Scientist: The target is a barstar (barnase inhibitor) domain-containing protein from Streptomyces.

Target sequence: MESEVVTTKESWIPIKPWLHVVGPDAQMPTKSLLAQPGLTFTAWLIGSEMRDTDGVFQQFWDGFKLPDYFGWNFPALNDCLRDLSWIPANQYFLFIEEAHAVLHEHPEEMREFFDILSRVGAKWSYVKHPEGTEEARFQIILGCSKERLSNMTEILQD

Starting minibinder: MVEEKLERLAGFEGEDYERLVREIEEILDELEEEFGDDEEFEEIRRRLSRLRILAKIGTIDSRVPEEKIREYGEEALEWYRRKKRQ

Predicted complex (target, then binder):
Amino acid sequence: MESEVVTTKESWIPIKPWLHVVGPDAQMPTKSLLAQPGLTFTAWLIGSEMRDTDGVFQQFWDGFKLPDYFGWNFPALNDCLRDLSWIPANQYFLFIEEAHAVLHEHPEEMREFFDILSRVGAKWSYVKHPEGTEEARFQIILGCSKERLSNMTEILQD
Amino acid sequence: MVEEKLERLAGFEGEDYERLVREIEEILDELEEEFGDDEEFEEIRRRLSRLRILAKIGTIDSRVPEEKIREYGEEALEWYRRKKRQ
Repeated sequence: MESEVVTTKESWIPIKPWLHVVGPDAQMPTKSLLAQPGLTFTAWLIGSEMRDTDGVFQQFWDGFKLPDYFGWNFPALNDCLRDLSWIPANQYFLFIEEAHAVLHEHPEEMREFFDILSRVGAKWSYVKHPEGTEEARFQIILGCSKERLSNMTEILQD
Repeated sequence: MVEEKLERLAGFEGEDYERLVREIEEILDELEEEFGDDEEFEEIRRRLSRLRILAKIGTIDSRVPEEKIREYGEEALEWYRRKKRQ
């Protein structure tokens, strides 16, 4: 049995064209995620530092270089992520490591946060061509442990 | 030697991401062969596997957080040196 191939396919779960859950052994499907040539920006956030909303906003402040007018609340985060004019790029990647830890003890805020991310991803993406010449401009990659893949998937599919 | 590859990872300066991907994969293969059953290796394996993804993003015209690559590289190197002393 070719465990590498099976693990790779089972460790990368596309919830939406712009929203992915990845396990520890996932191989990046380069063609589906890196279809856009040109300038790219990547933010790498740590879920275990996002246990409460202050941690969430601090990680985005640092990772996306949020502007001085950022209001430090969810509506403000939503507005900033739908703008991004201070970081011109053809494609954006948001990588959150240990995503299962984000707002773990605050399930209502956790759902609001992931709903914002999903709507931001949707805002930046659309179907332009039948041949898929463009991928989602805002890609969200949520990293978690192997045993948490199922739980993360259930949370995100609601 | 895997230590030399780890030193290059800890000192990564943002060039040749294709080589970086290959070296991370080689590091993982070598550490898995020697420490695959070591429970202390699980955290290192996880972090290096995540860096492999970041490195693949870096193979395009991308502004990736290079300090994260160096940070995890240093952690893996320090862990490896400690294990070799035991």

Colleague: The structures and effects on binding discussed here are all computed, so treat them as plausible estimates rather than measurements.

Scientist: What does S62A do to the binder?

Colleague: It gives a large predicted loss. Binder S62 sits in a loop and only grazes target T40 and T42, yet with alanine the binder cannot be placed reliably. Such light contacts don't explain the size of the effect.

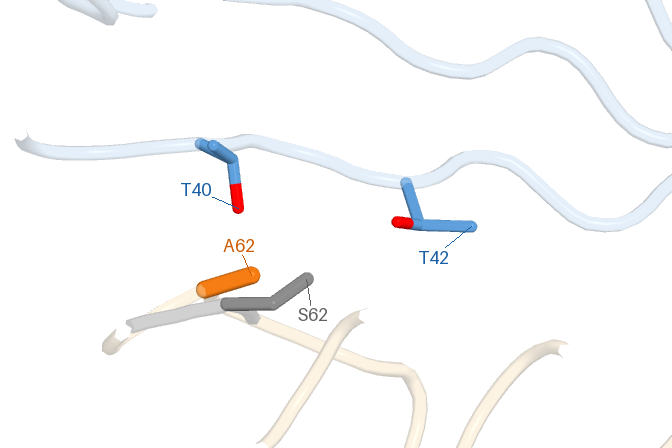
S62A near target T40 and T42, with the old side chain gray, the new one orange and target residues blue. These views use one predicted model apiece and draw its polar contacts as dashes; the text counts only contacts that most of the models share.

Scientist: And R63S, next along the loop?

Colleague: That ranks far worse than the start. Binder R63 rests against target L39 and F41, while its backbone hydrogen-bonds to those of T40 and T42. The variant has no dependable pose. Serine could make the same backbone bonds, which suggests the arginine side chain matters.

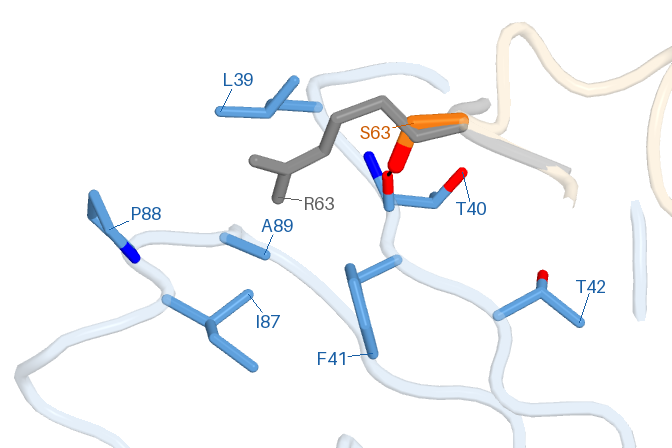
R63S beside target L39, T40, F41 and T42.

Scientist: What about D61L in the same loop?

Colleague: It is predicted to be very damaging. Binder D61 shares a backbone hydrogen bond with target T40, and with leucine the binding arrangement becomes uncertain. Since that contact uses the main chain, the side chain may act through the loop's shape.

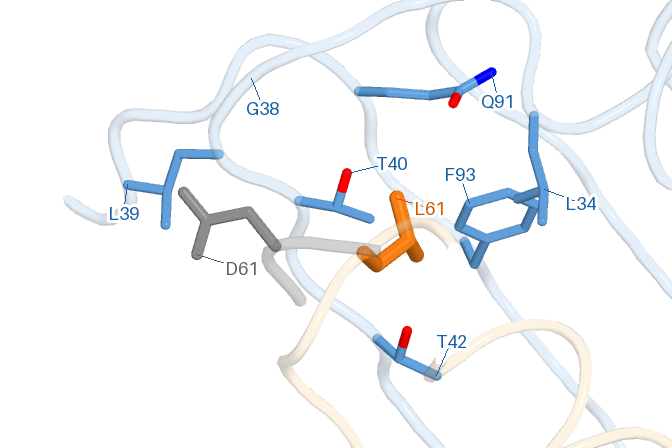
D61L overlaid on the starting pose, near target G38, L39 and T40.

Scientist: Suppose we combine R50P, R52E and D61G.

Colleague: The variant comes out far behind in the prediction, with no clear placement. Binder R50, in helix 3, had a salt bridge to target E97, a hydrogen bond to the G23 backbone, and packing against W44, F95 and E97. Binder R52 only brushed target D25, A26 and Q27. Proline could disrupt the helix, glutamate could repel D25, and glycine could loosen the loop, but their effects can't be separated.

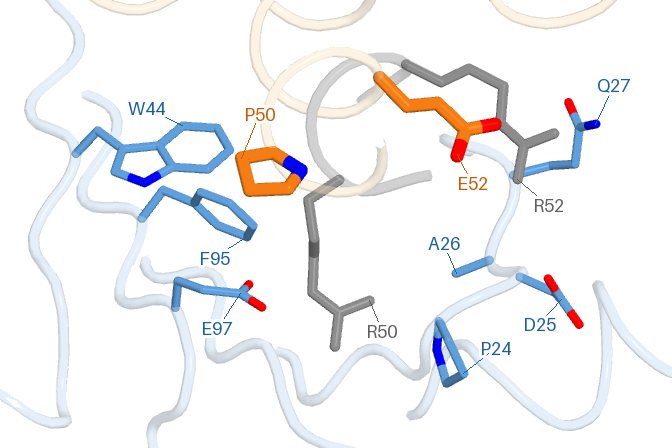
R50P and R52E overlaid on the starting pose, near target D25, W44, F95 and E97.

Scientist: How about R52Y, D61S and K68M?

Colleague: Together they bring a large predicted loss. Besides altering the lightly engaged position 52 and the loop, they replace binder K68, which lies against target W44 from helix 4. No trustworthy pose emerges to show which mutation is responsible.

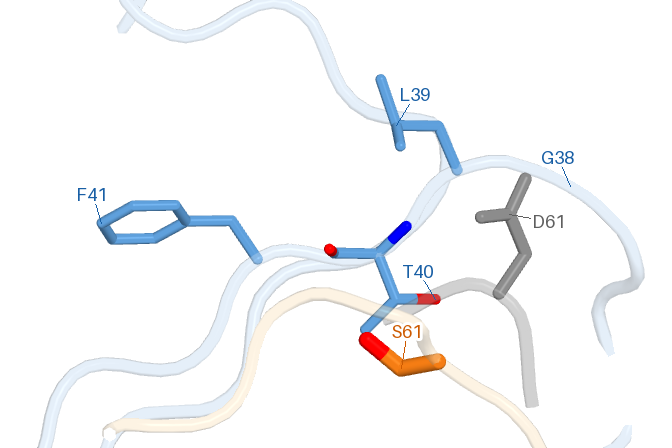
D61S overlaid on the starting pose, beside target G38, L39, T40 and F41.

Scientist: What happens with L51I, R52K and L54M, all in helix 3?

Colleague: The variant ranks worse than the start. Binder L51 packed against target W44, whereas I51 hardly reaches it, and K52 has no lasting contact. M54 keeps leucine's contacts with target T42 and W44, while binder I60 loses target T40. Poorer packing on the tryptophan is one possible cause.

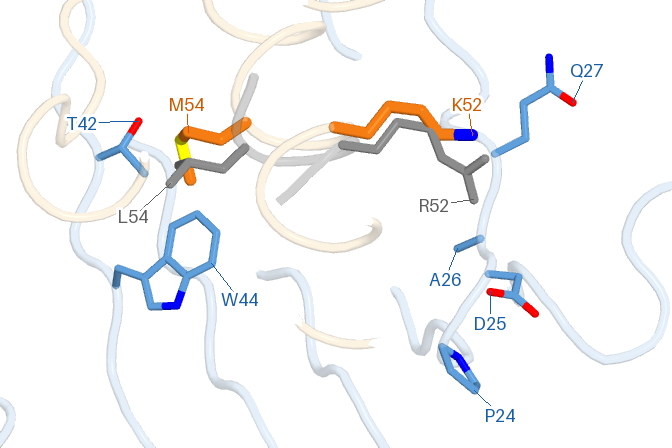
L54M and R52K with target D25, A26, Q27, T42 and W44.

Scientist: And I57Y, further along that helix?

Colleague: It falls far behind in the prediction. Binder I57 nestles against target M28 and F93, and with tyrosine there is no convincing pose. A larger ring with a polar tip may fit this hydrophobic spot poorly.

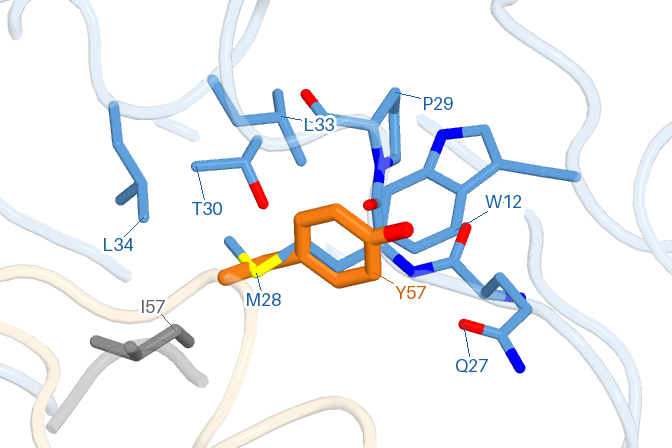
I57Y overlaid on the starting pose, near target M28, L33 and L34.

Scientist: Back in the loop, what does R63L do?

Colleague: It is predicted to be highly damaging. Leucine might seem suited to target L39 and F41, where arginine packed, but the binder's position becomes uncertain. Hydrophobicity alone apparently doesn't replace arginine.

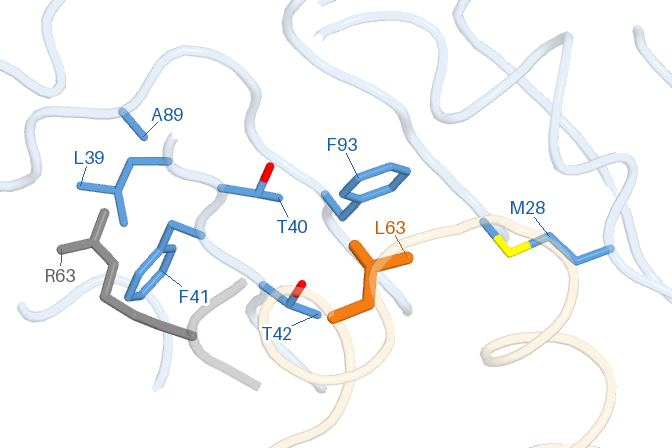
R63L overlaid on the starting pose, beside target L39, T40, F41 and T42.

Scientist: And R63M?

Colleague: That also ranks far worse, so the start remains the best design so far. Methionine is long and flexible, yet it too yields no reliable pose. Serine, leucine and methionine all lack arginine's charged, hydrogen-bonding tip, which may matter, though the contacts don't show how.

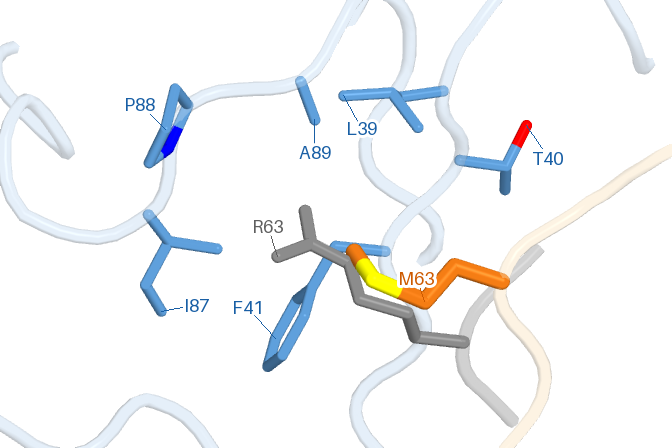
R63M near target L39, T40 and F41.

Scientist: What about D61P?

Colleague: It gives a large predicted gain and becomes the best design so far. The backbone hydrogen bond to target T40 persists, binder K56 gains packing against target T30, and binder I60 loses its contact with T40. Proline can still accept a hydrogen bond through its carbonyl, and its ring may hold the loop in a useful shape, as leucine, glycine and serine would not.

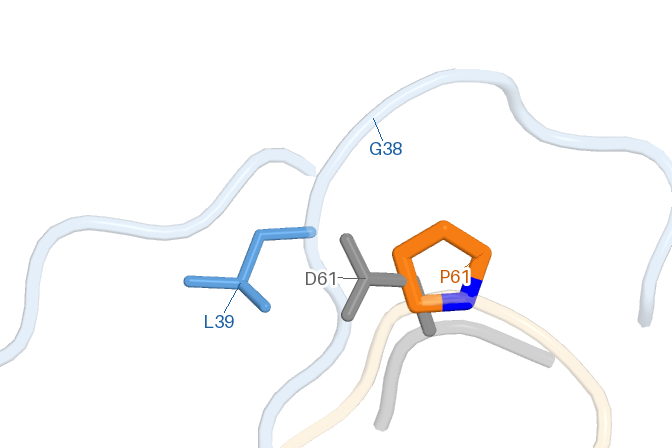
D61P beside target G38 and L39.

Scientist: With P61 carried forward, how does S62A fare?

Colleague: It comes out far behind the D61P design in the prediction. Both serine and alanine pack against target T40, so the contacts leave this loss unexplained.

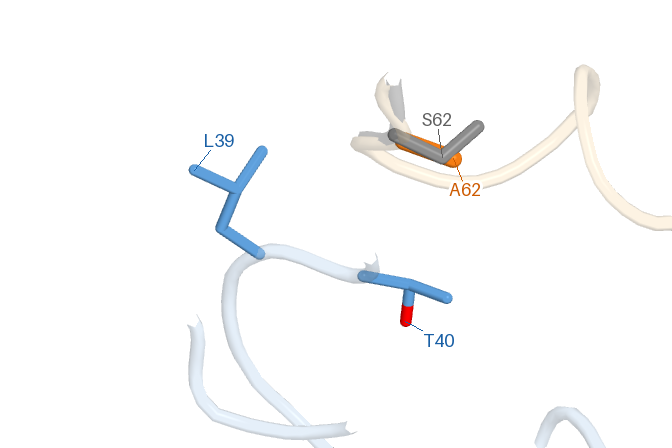
S62A beside target L39 and T40.

Scientist: What if R50S, L54I and S62A go onto the D61P design together?

Colleague: That variant ranks better, and all three mutations join the best design so far. Binder S50 gives up arginine's salt bridge to target E97, its hydrogen bonds to the V22 and G23 backbones, and its packing against P24 and W44. It still touches F95 and E97, and hydrogen-bonds to E97. Binder I54 adds target F95 to its W44 contact, and binder A62 reaches target F93 as well as T40.

The pose also shifts. Binder S49 gains target P24, binder K56 gains target M28, and binder R52 trades packing against target Q27 for a hydrogen bond to the A26 backbone. Binder R46 loses target P24 and its salt bridge to E97. The new seating may be why A62 is accommodated here, but no single mutation can take the credit.

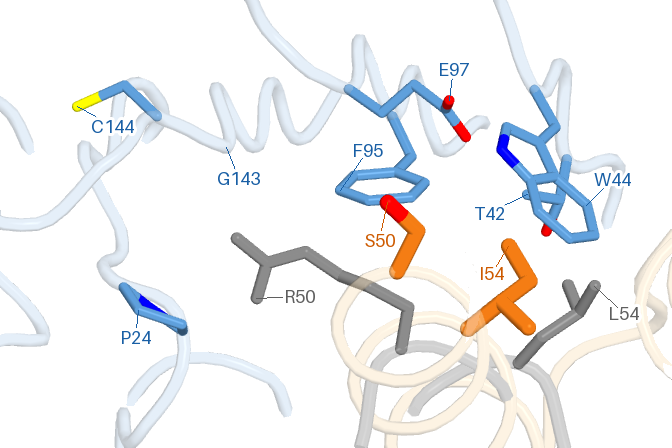
R50S and L54I with target P24, T42, W44, F95 and E97.

Scientist: From there, what does L51A do?

Colleague: The predicted loss is large. Binder L51 leans on target W44, and alanine leaves the binder without a well-defined pose. As with the variant containing I51, this suggests that leucine's reach toward the ring matters.

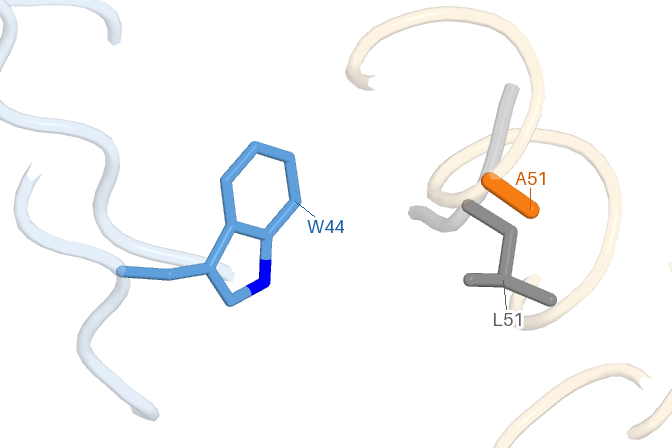
L51A beside target W44.

Scientist: How about R45Q, R63I and Y72K?

Colleague: They rank far worse together. Binder position 45 has no persistent target contact either way. I63 keeps backbone hydrogen bonds to target T40 and T42 and touches L39. In helix 4, K72 still meets target W44, and replaces tyrosine's packing and hydrogen bond to E97 with a salt bridge. However, binder I60, A62 and V64 lose target L33, F93 and T42, respectively. The loop may sit less snugly, though the responsible mutation is unclear.

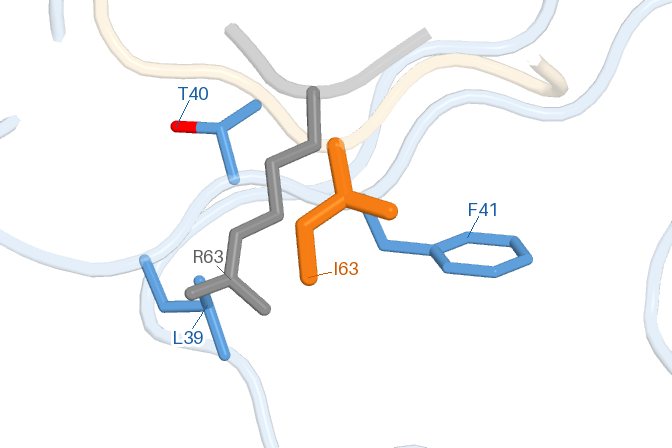
R63I beside target L39, T40 and F41.

Scientist: And E33R, in helix 2?

Colleague: It is predicted to be tolerated, ranking about the same, and isn't carried forward. Neither side chain steadily touches the target, which probably explains why reversing the charge matters so little.

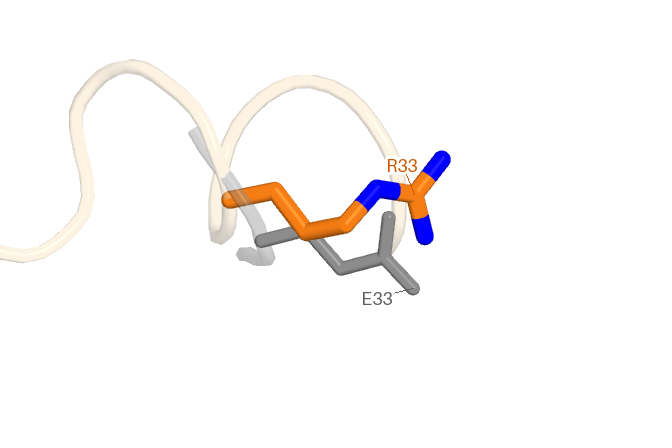
E33R, with no target residue close enough to be drawn.

Scientist: Which design is best overall?

Colleague: The one carrying R50S, L54I, D61P and S62A, which ranks far better than the start and has a confidently predicted interface.

Its sequence: MVEEKLERLAGFEGEDYERLVREIEEILDELEEEFGDDEEFEEIRRRLSSLRIIAKIGTIPARVPEEKIREYGEEALEWYRRKKRQ

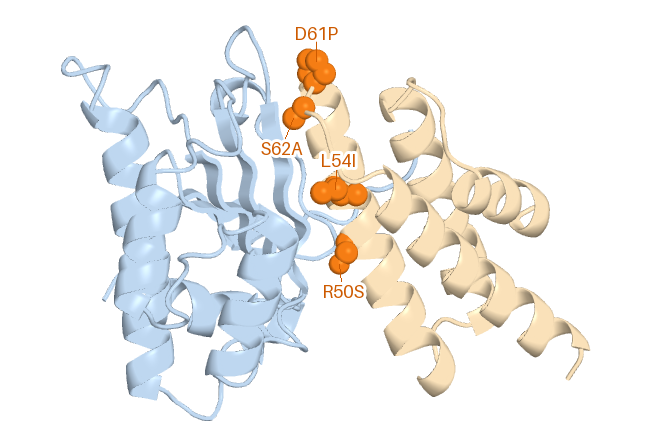
The final complex, with the target pale blue, the binder pale orange and side chains that differ from the start as orange spheres.

Scientist: So what does this target want from a binder?

Colleague: The predictions favor aliphatic side chains on its aromatic residues: binder L51 on target W44, I54 on W44 and F95, I53 on F95, and I57 and I60 on F93. Binder K68 and Y72 also cover W44, while the hydroxyls of binder S50 and Y72 hydrogen-bond to target E97, where a salt bridge appears unnecessary. They also favor a binder loop that hydrogen-bonds along target T40 and T42, with proline at 61 and arginine at 63.

They argue against shrinking binder L51, putting tyrosine at 57 or leucine at 61, and replacing R63. Alanine at 62 is favored only in the company of S50 and I54, so those mutations are best judged as a set.